User: How does this 91-residue minibinder sit on its target, a DUF2513 domain-containing protein from Pseudomonadota?

Target: MKRNWDVIRKILLKVEALPTEDSSLNSSDMNSEGIDSETGAYHMRLLIEAGMVKGVCNNAIMGPAICNAKSLTWSGHEFLDGIKRETVWNKVKETAREKGLDLSIDVIKAAAKAIVSQLLS

Starting design: SLPQMIVTAIYRKLYTHYMVRINHHILNIEDKKEQLAEALAEGGKDKKLIKMVKRKIKYNKIMLKINQKMLAIVKKIYMKIMAYLIKKANQ

The predicted pose of the binder on its target:
Amino acid sequence: MKRNWDVIRKILLKVEALPTEDSSLNSSDMNSEGIDSETGAYHMRLLIEAGMVKGVCNNAIMGPAICNAKSLTWSGHEFLDGIKRETVWNKVKETAREKGLDLSIDVIKAAAKAIVSQLLS
Amino acid sequence: SLPQMIVTAIYRKLYTHYMVRINHHILNIEDKKEQLAEALAEGGKDKKLIKMVKRKIKYNKIMLKINQKMLAIVKKIYMKIMAYLIKKANQ
Repeated sequence: MKRNWDVIRKILLKVEALPTEDSSLNSSDMNSEGIDSETGAYHMRLLIEAGMVKGVCNNAIMGPAICNAKSLTWSGHEFLDGIKRETVWNKVKETAREKGLDLSIDVIKAAAKAIVSQLLS
Repeated sequence: SLPQMIVTAIYRKLYTHYMVRINHHILNIEDKKEQLAEALAEGGKDKKLIKMVKRKIKYNKIMLKINQKMLAIVKKIYMKIMAYLIKKANQ
């Protein structure tokens, strides 16, 4: 399965929006966004492994992994803050496409910085 | 077979339900243990916070054990039903 950066951004937004410190987002909760549980679990595991999300995943013998996300880490917040605004996120994707670049953490950060610098100039 | 597929589908849903709850309580225990350690490192002066955090740890530990027991029961029931269905299919 390939990384879907729209799914990654949606997970980060939903984790940030959790109502209480005792709440968590599970991989099946992504179904409300039209994202199947396998896709949700895949991206939650990647975000936990990358150190952007505090959470736990368990492999299931007869289905997709079951993941819960509790909070964003410092690096998770920093990454999300750069692409939180939908207008900025859309420009990041367009900029990468125009330059023939695949999305990555470094490409996204660089594009977001460039867009913010243009806005402030 | 169809009965085996139906029983397995029900088991998969129940397993997911209890595992989501187990993960939730594990994460809350870890979070509250960090809060408790921080409060004690600051001198333990906020006694109201310390009592509340300790109570939440206890609550989440109880809920964790309950959900682990429920999952164990669900597993045992599934295994018994599957054994029966396999035996019946061989007759």

Reply: Its first helix lies across the target's strands and loops. At one end, binder Y11 and R12 meet target M62. In the middle, binder M19, N23 and L27 cover the strands around target V56, I66 and N68. Farther along, binder K32, Q35 and second-helix K56 face the target's acidic loop at E21 and D22. All structures and binding effects here are predicted, not measured.

User: Is V20->S predicted to strengthen binding?

Reply: No, predicted binding stays roughly where it was. Valine rests against target N26, its backbone hydrogen bonding to target N68. Serine's hydroxyl suits these polar neighbors, and S20 bonds to both, but without a clear benefit. The start remains the working design.

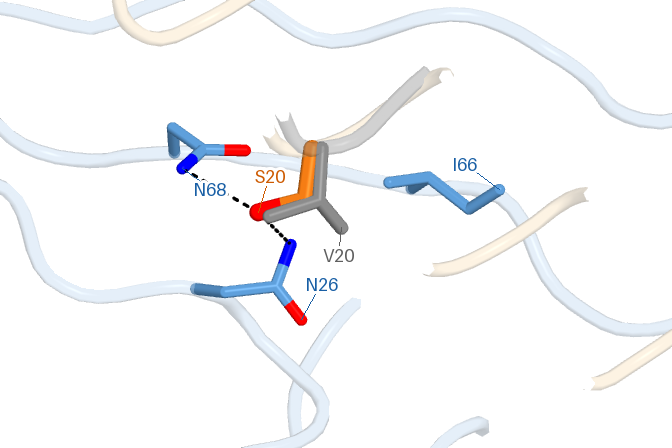
V20->S near target N26, I66 and N68, with the old side chain gray, the new one orange and target residues blue. The close-ups each come from a single predicted structure, whose polar contacts are dashed; some don't hold up in repeat predictions, and the text doesn't count them.

User: Is N23->V with E34->R an upgrade?

Reply: No, a large predicted downgrade, with no reliable placement on the target. Binder N23 hydrogen bonds to target N58, N68 and the I66 backbone, which valine's side chain cannot do. Arginine reverses the charge that pairs binder E34 with target K54. Either could be responsible.

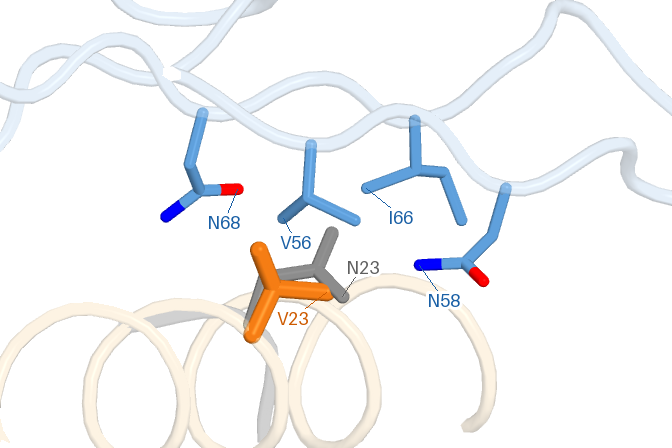
N23->V laid onto the working design's pose, with target V56, N58, I66 and N68.

User: Would Y11->N with K32->N make binding worse or better?

Reply: Worse, as modelled. Binder N11 only grazes target M62, where tyrosine packed, and neutral N32 gives up the salt bridges to target E21 and D22. Both losses may matter, despite new salt bridges from binder D31.

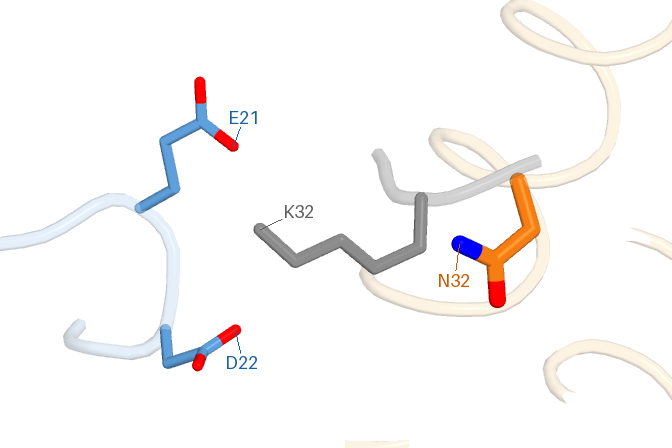
K32->N beside target E21 and D22.

User: Do Y15->E, V20->S and N23->L tighten the modelled hold?

Reply: No, it is predicted to stay about level. Binder position 15 leaves target I66 and bonds to the target backbone at I61 and M62, while binder S20 bonds to target N26. Leucine replaces the hydrogen bonds at binder position 23 with broader packing on the strands. Gains and losses may cancel.

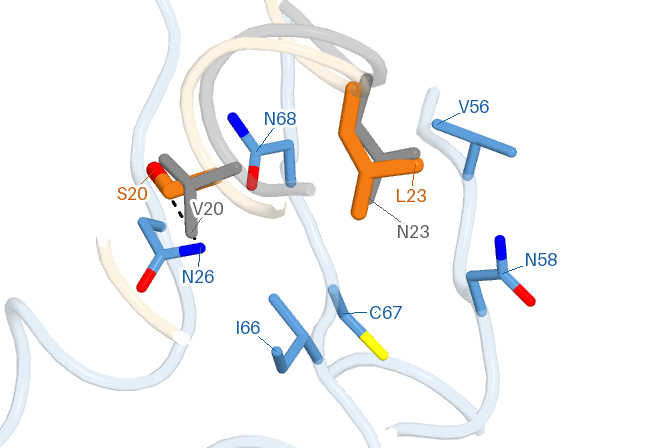
N23->L and V20->S among target N26, V56, N58, I66, C67 and N68.

User: Is K32->A an upgrade?

Reply: No, the prediction is a steep downgrade. Alanine loses the salt bridges to target E21 and D22, and binder H24 and N28 lose hydrogen bonds to the same loop. This lone substitution suggests that lysine's reach and positive charge anchor this end of the helix.

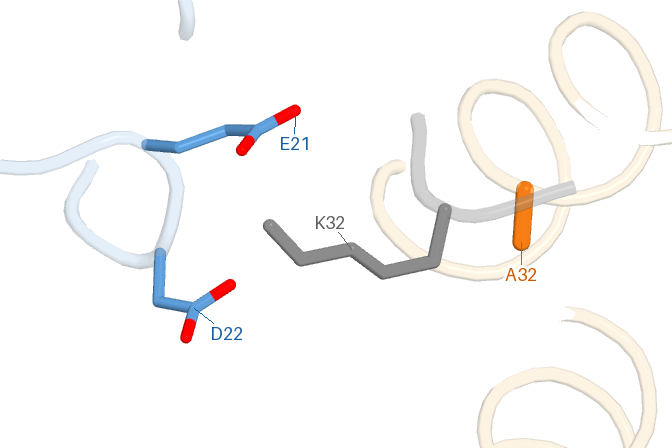
K32->A beside target E21 and D22.

User: Would M19->D with K32->R be worse or better?

Reply: Far worse in the prediction, which finds no dependable pose. Binder M19 lies against target N58 and I66, where burying a short, charged aspartate is probably costly. Arginine keeps the charge facing the acidic loop but changes the shape, so it cannot be cleared.

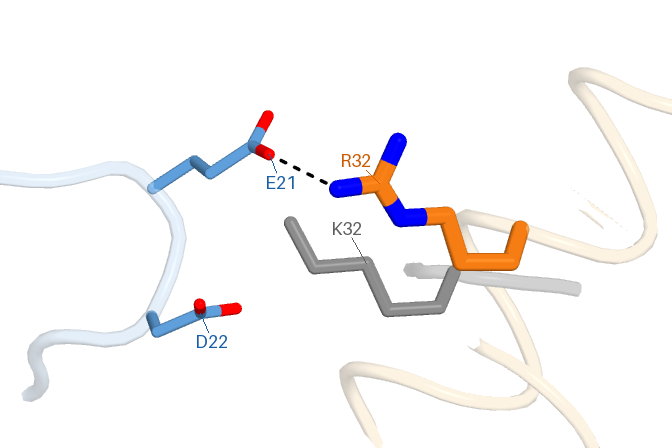
K32->R beside target E21 and D22.

User: Are Y11->W and R12->H expected to strengthen binding?

Reply: No, computed binding gets weaker. Both original residues nestle against target M62. Tryptophan only skims it, and histidine keeps the backbone hydrogen bond without the packing. The new rings may fit that methionine less well.

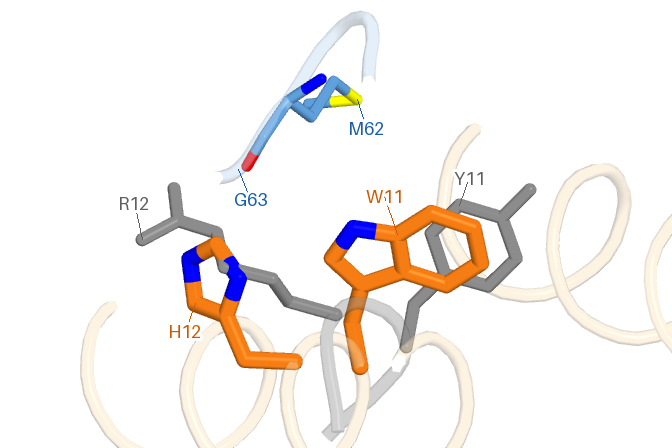
R12->H and Y11->W near target M62 and G63.

User: Do M19->G, L27->Y and E34->D make an upgrade?

Reply: No, a severe predicted downgrade, and the mutant's position is uncertain. Glycine removes the side chain covering target N58 and I66, tyrosine adds bulk where leucine fits over target G55 and V56, and aspartate shortens the reach toward target K54. Their effects cannot be separated.

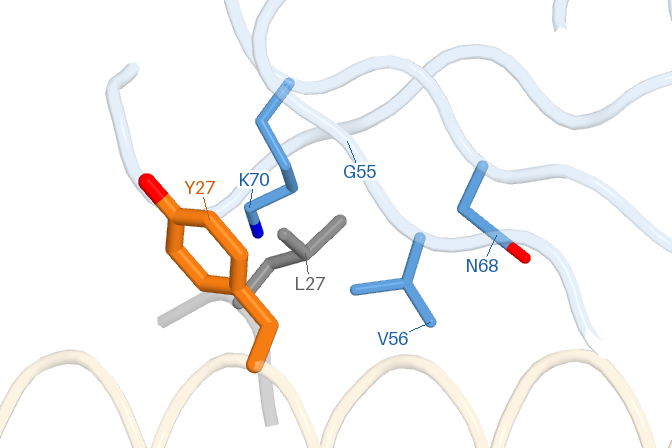
L27->Y near target G55, V56, N68 and K70.

User: Would Q35->R make binding worse or better?

Reply: Better, by prediction. Glutamine's hydrogen bond to target E21 becomes a salt bridge, so added positive charge appears to suit the acidic loop. This mutant becomes the working design.

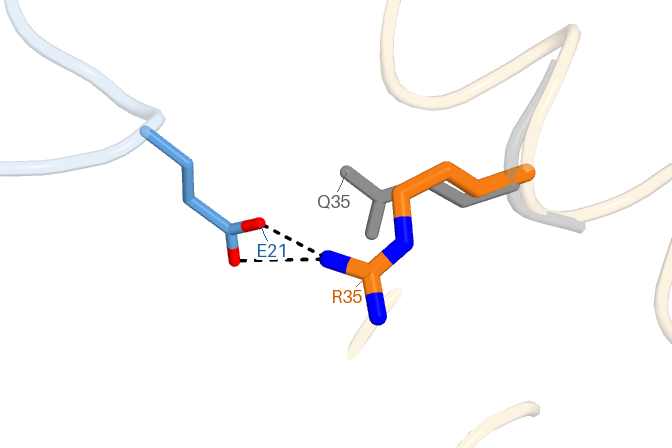
Q35->R beside target E21.

User: Do H24->N and K75->I strengthen the predicted hold?

Reply: Yes, modelled binding strengthens, and both carry forward. Asparagine keeps histidine's hydrogen bond to target S24 and trades contacts with target D22 and S23 for a bond to target N68. Isoleucine brushes target A60, where lysine had no lasting contact. Binder Y15 also gains backbone bonds to target A60 and P64, while binder R12 releases target M62. That rearrangement may help, but neither substitution earns sole credit.

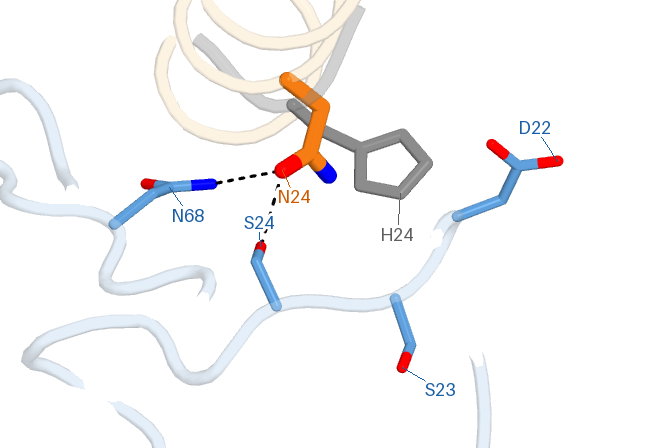
H24->N among target D22, S23, S24 and N68.

User: Is combining Y15->M, V20->G and L27->Y an upgrade?

Reply: No, a large computed downgrade. Methionine touches target A60 and I61 but lacks tyrosine's hydrogen bonds to that loop. Glycine nearly loses touch with target N26 and N68, and binder Y27 shifts from target N68 toward K54 and K70. Any of these could contribute.

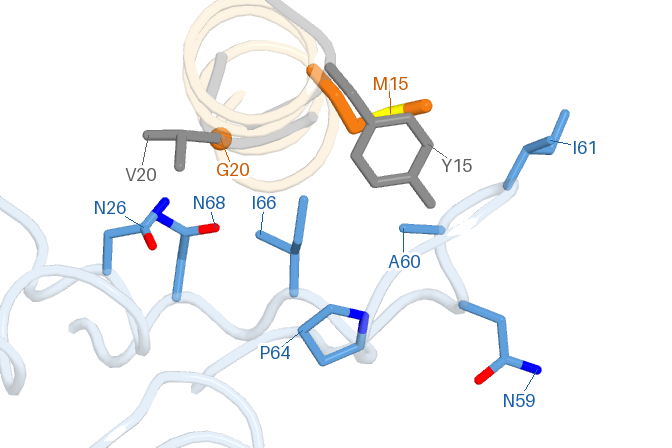
Y15->M and V20->G near target N26, A60, I61, P64, I66 and N68.

User: Would V20->S with V53->L be worse or better?

Reply: Neither, as predicted. Serine again adds hydrogen bonding to target N26 and N68, but binder Y15 loses its backbone bonds, perhaps offsetting that. Binder position 53 has no stable target contact either way. The working design stands.

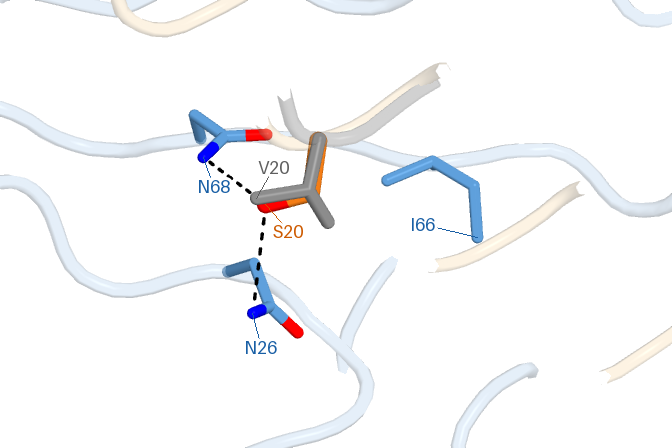
V20->S near target N26, I66 and N68.

User: Are M5->R, V20->S and V53->L together expected to strengthen binding?

Reply: Yes, predicted binding strengthens, and all three enter the working design. Serine bonds to target N26 and N68, and binder T16 regains target I66. Only M5->R distinguishes this mutant from the previous one, so it seems to tip the balance in this background. Yet neither methionine nor arginine there steadily touches the target, so direct contacts do not explain why.

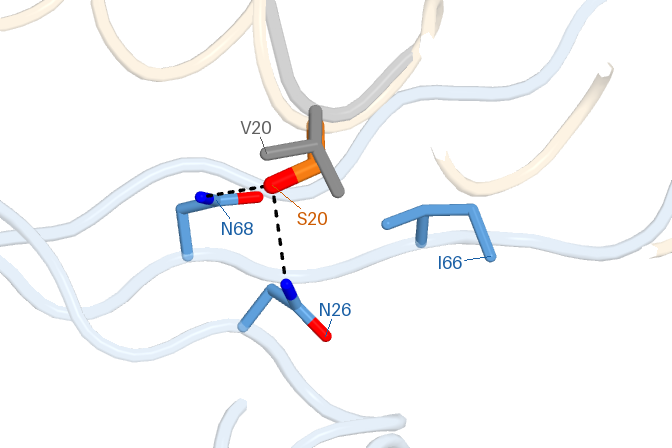
V20->S with target N26, I66 and N68.

User: Do R5->K, R21->H and N24->H make an upgrade?

Reply: No, a predicted downgrade. Binder positions 5 and 21 stay out of regular contact. Histidine at 24 keeps asparagine's bonds and adds packing on target S23, but binder Y15 loses its bonds to target A60 and P64. That distant loss may matter, though its cause is unclear.

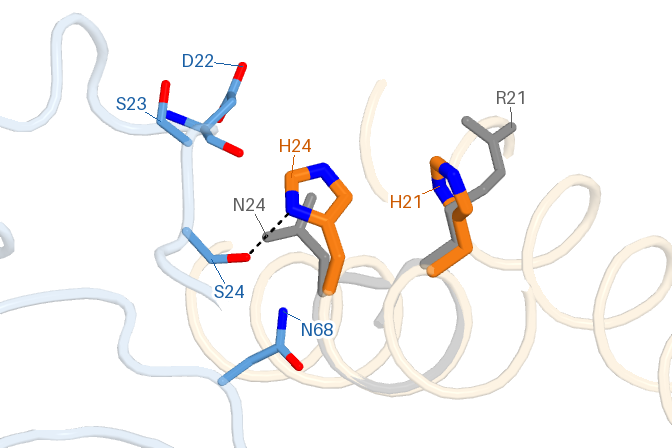
N24->H and R21->H with target D22, S23, S24 and N68.

User: Would R12->E, E34->P and L71->H make binding worse or better?

Reply: Worse, as computed. Glutamate now grazes target M62 and G63, while binder positions 34 and 71 lose faint contacts with target K54 and A60, respectively. Binder Y15 again loses its loop bonds. Proline, lacking a backbone NH, may also disturb the helix.

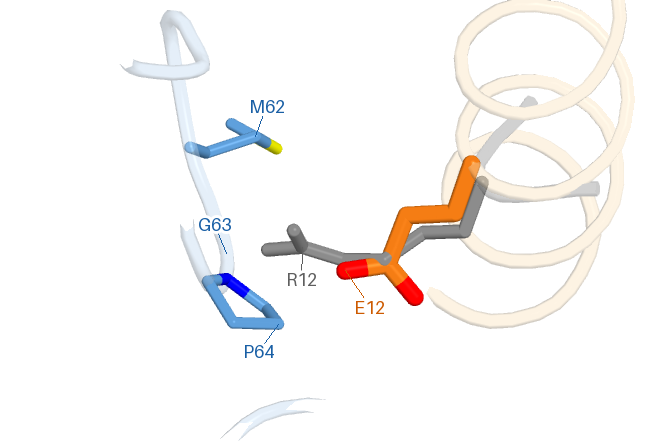
R12->E near target M62, G63 and P64.

User: Does N28->R tighten the modelled hold?

Reply: No, predicted binding weakens. Asparagine bridges the target's D22 backbone and K70 with hydrogen bonds, whereas arginine hardly meets D22. Binder S20 and N24 lose bonds too. This spot seems to need a compact polar group more than a positive charge.

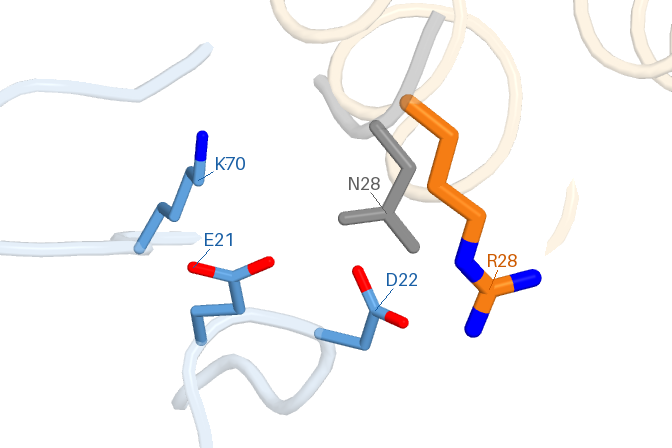
N28->R near target E21, D22 and K70.

User: Is N24->H with R35->Q an upgrade?

Reply: No, a major downgrade in the prediction. The salt bridge to target E21 reverts to a hydrogen bond. Histidine regains target S23, but binder Y15 loses its loop bonds, as in the other N24->H mutant. Both ends of the interface probably suffer.

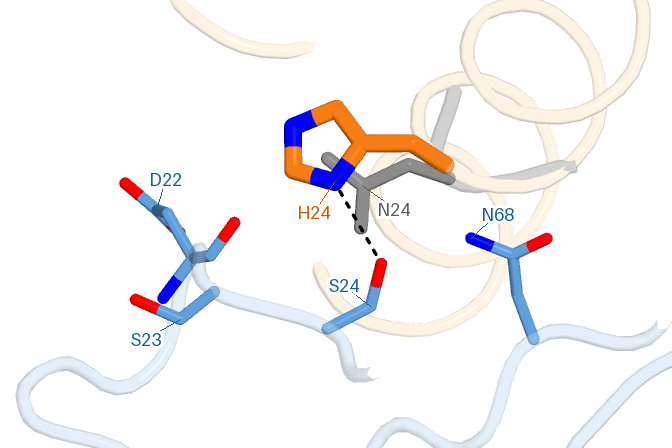
N24->H among target D22, S23, S24 and N68.

User: Would N24->W, L27->T and R35->N be worse or better?

Reply: Far worse by prediction, with no trustworthy pose. Tryptophan may crowd the site where asparagine bonds to target D22 and S24. Threonine offers the strands less nonpolar surface than leucine, and binder N35 cannot form a salt bridge with target E21. Their individual shares are unknown.

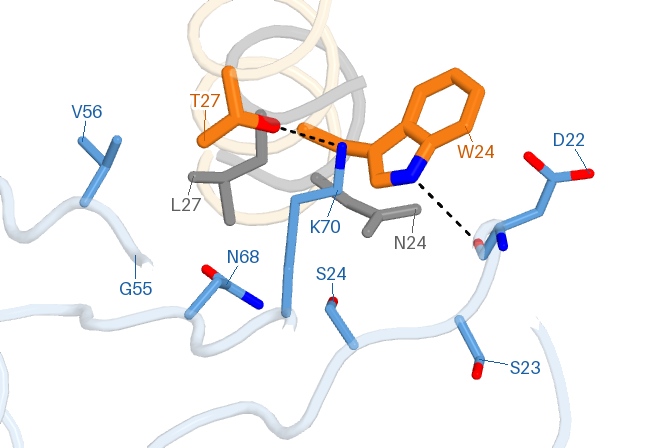
L27->T and N24->W with target D22, S23, S24, G55, V56, N68 and K70.

User: Which design comes out best overall?

Reply: The one carrying M5->R, V20->S, H24->N, Q35->R, V53->L and K75->I. It is predicted to bind far better than the start, with a confidently modelled interface.

Final design: SLPQRIVTAIYRKLYTHYMSRINNHILNIEDKKERLAEALAEGGKDKKLIKMLKRKIKYNKIMLKINQKMLAIVIKIYMKIMAYLIKKANQ

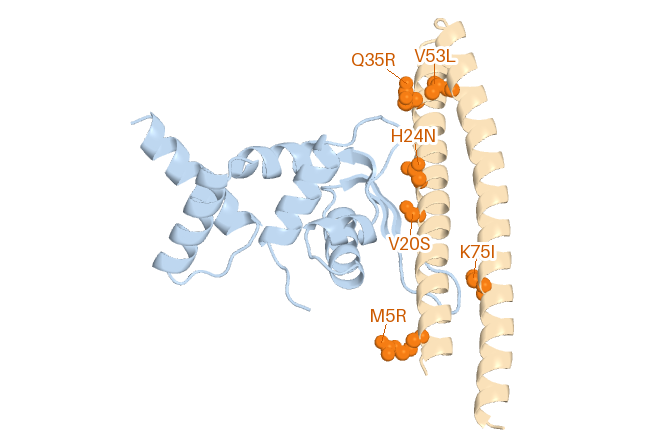
The final complex, with the target pale blue, the binder pale orange and side chains that differ from the start as orange spheres.

User: What does this target want from a binder?

Reply: The predictions favor a helix spanning three patches. At the target's acidic E21 and D22, they favor long, positive side chains, supplied by binder K32 and R35 with K56 alongside, and compact hydrogen bonders at N24 and N28. Over the target's strands, they favor nonpolar packing from binder M19 and L27, though these are only changed in combinations. Binder N23 adds hydrogen bonds there, but leucine is tolerated in one combination, and position 20 accepts valine or serine. At the target's A60 to P64 loop, they favor binder Y15, which both packs and bonds to the backbone.

They disfavor removing the charge at binder position 32 or placing arginine at 28. Less certainly, since other substitutions come along, they disfavor aspartate or glycine at 19, valine at 23, bulky rings at 24, tyrosine or threonine at 27 and a neutral residue at 35.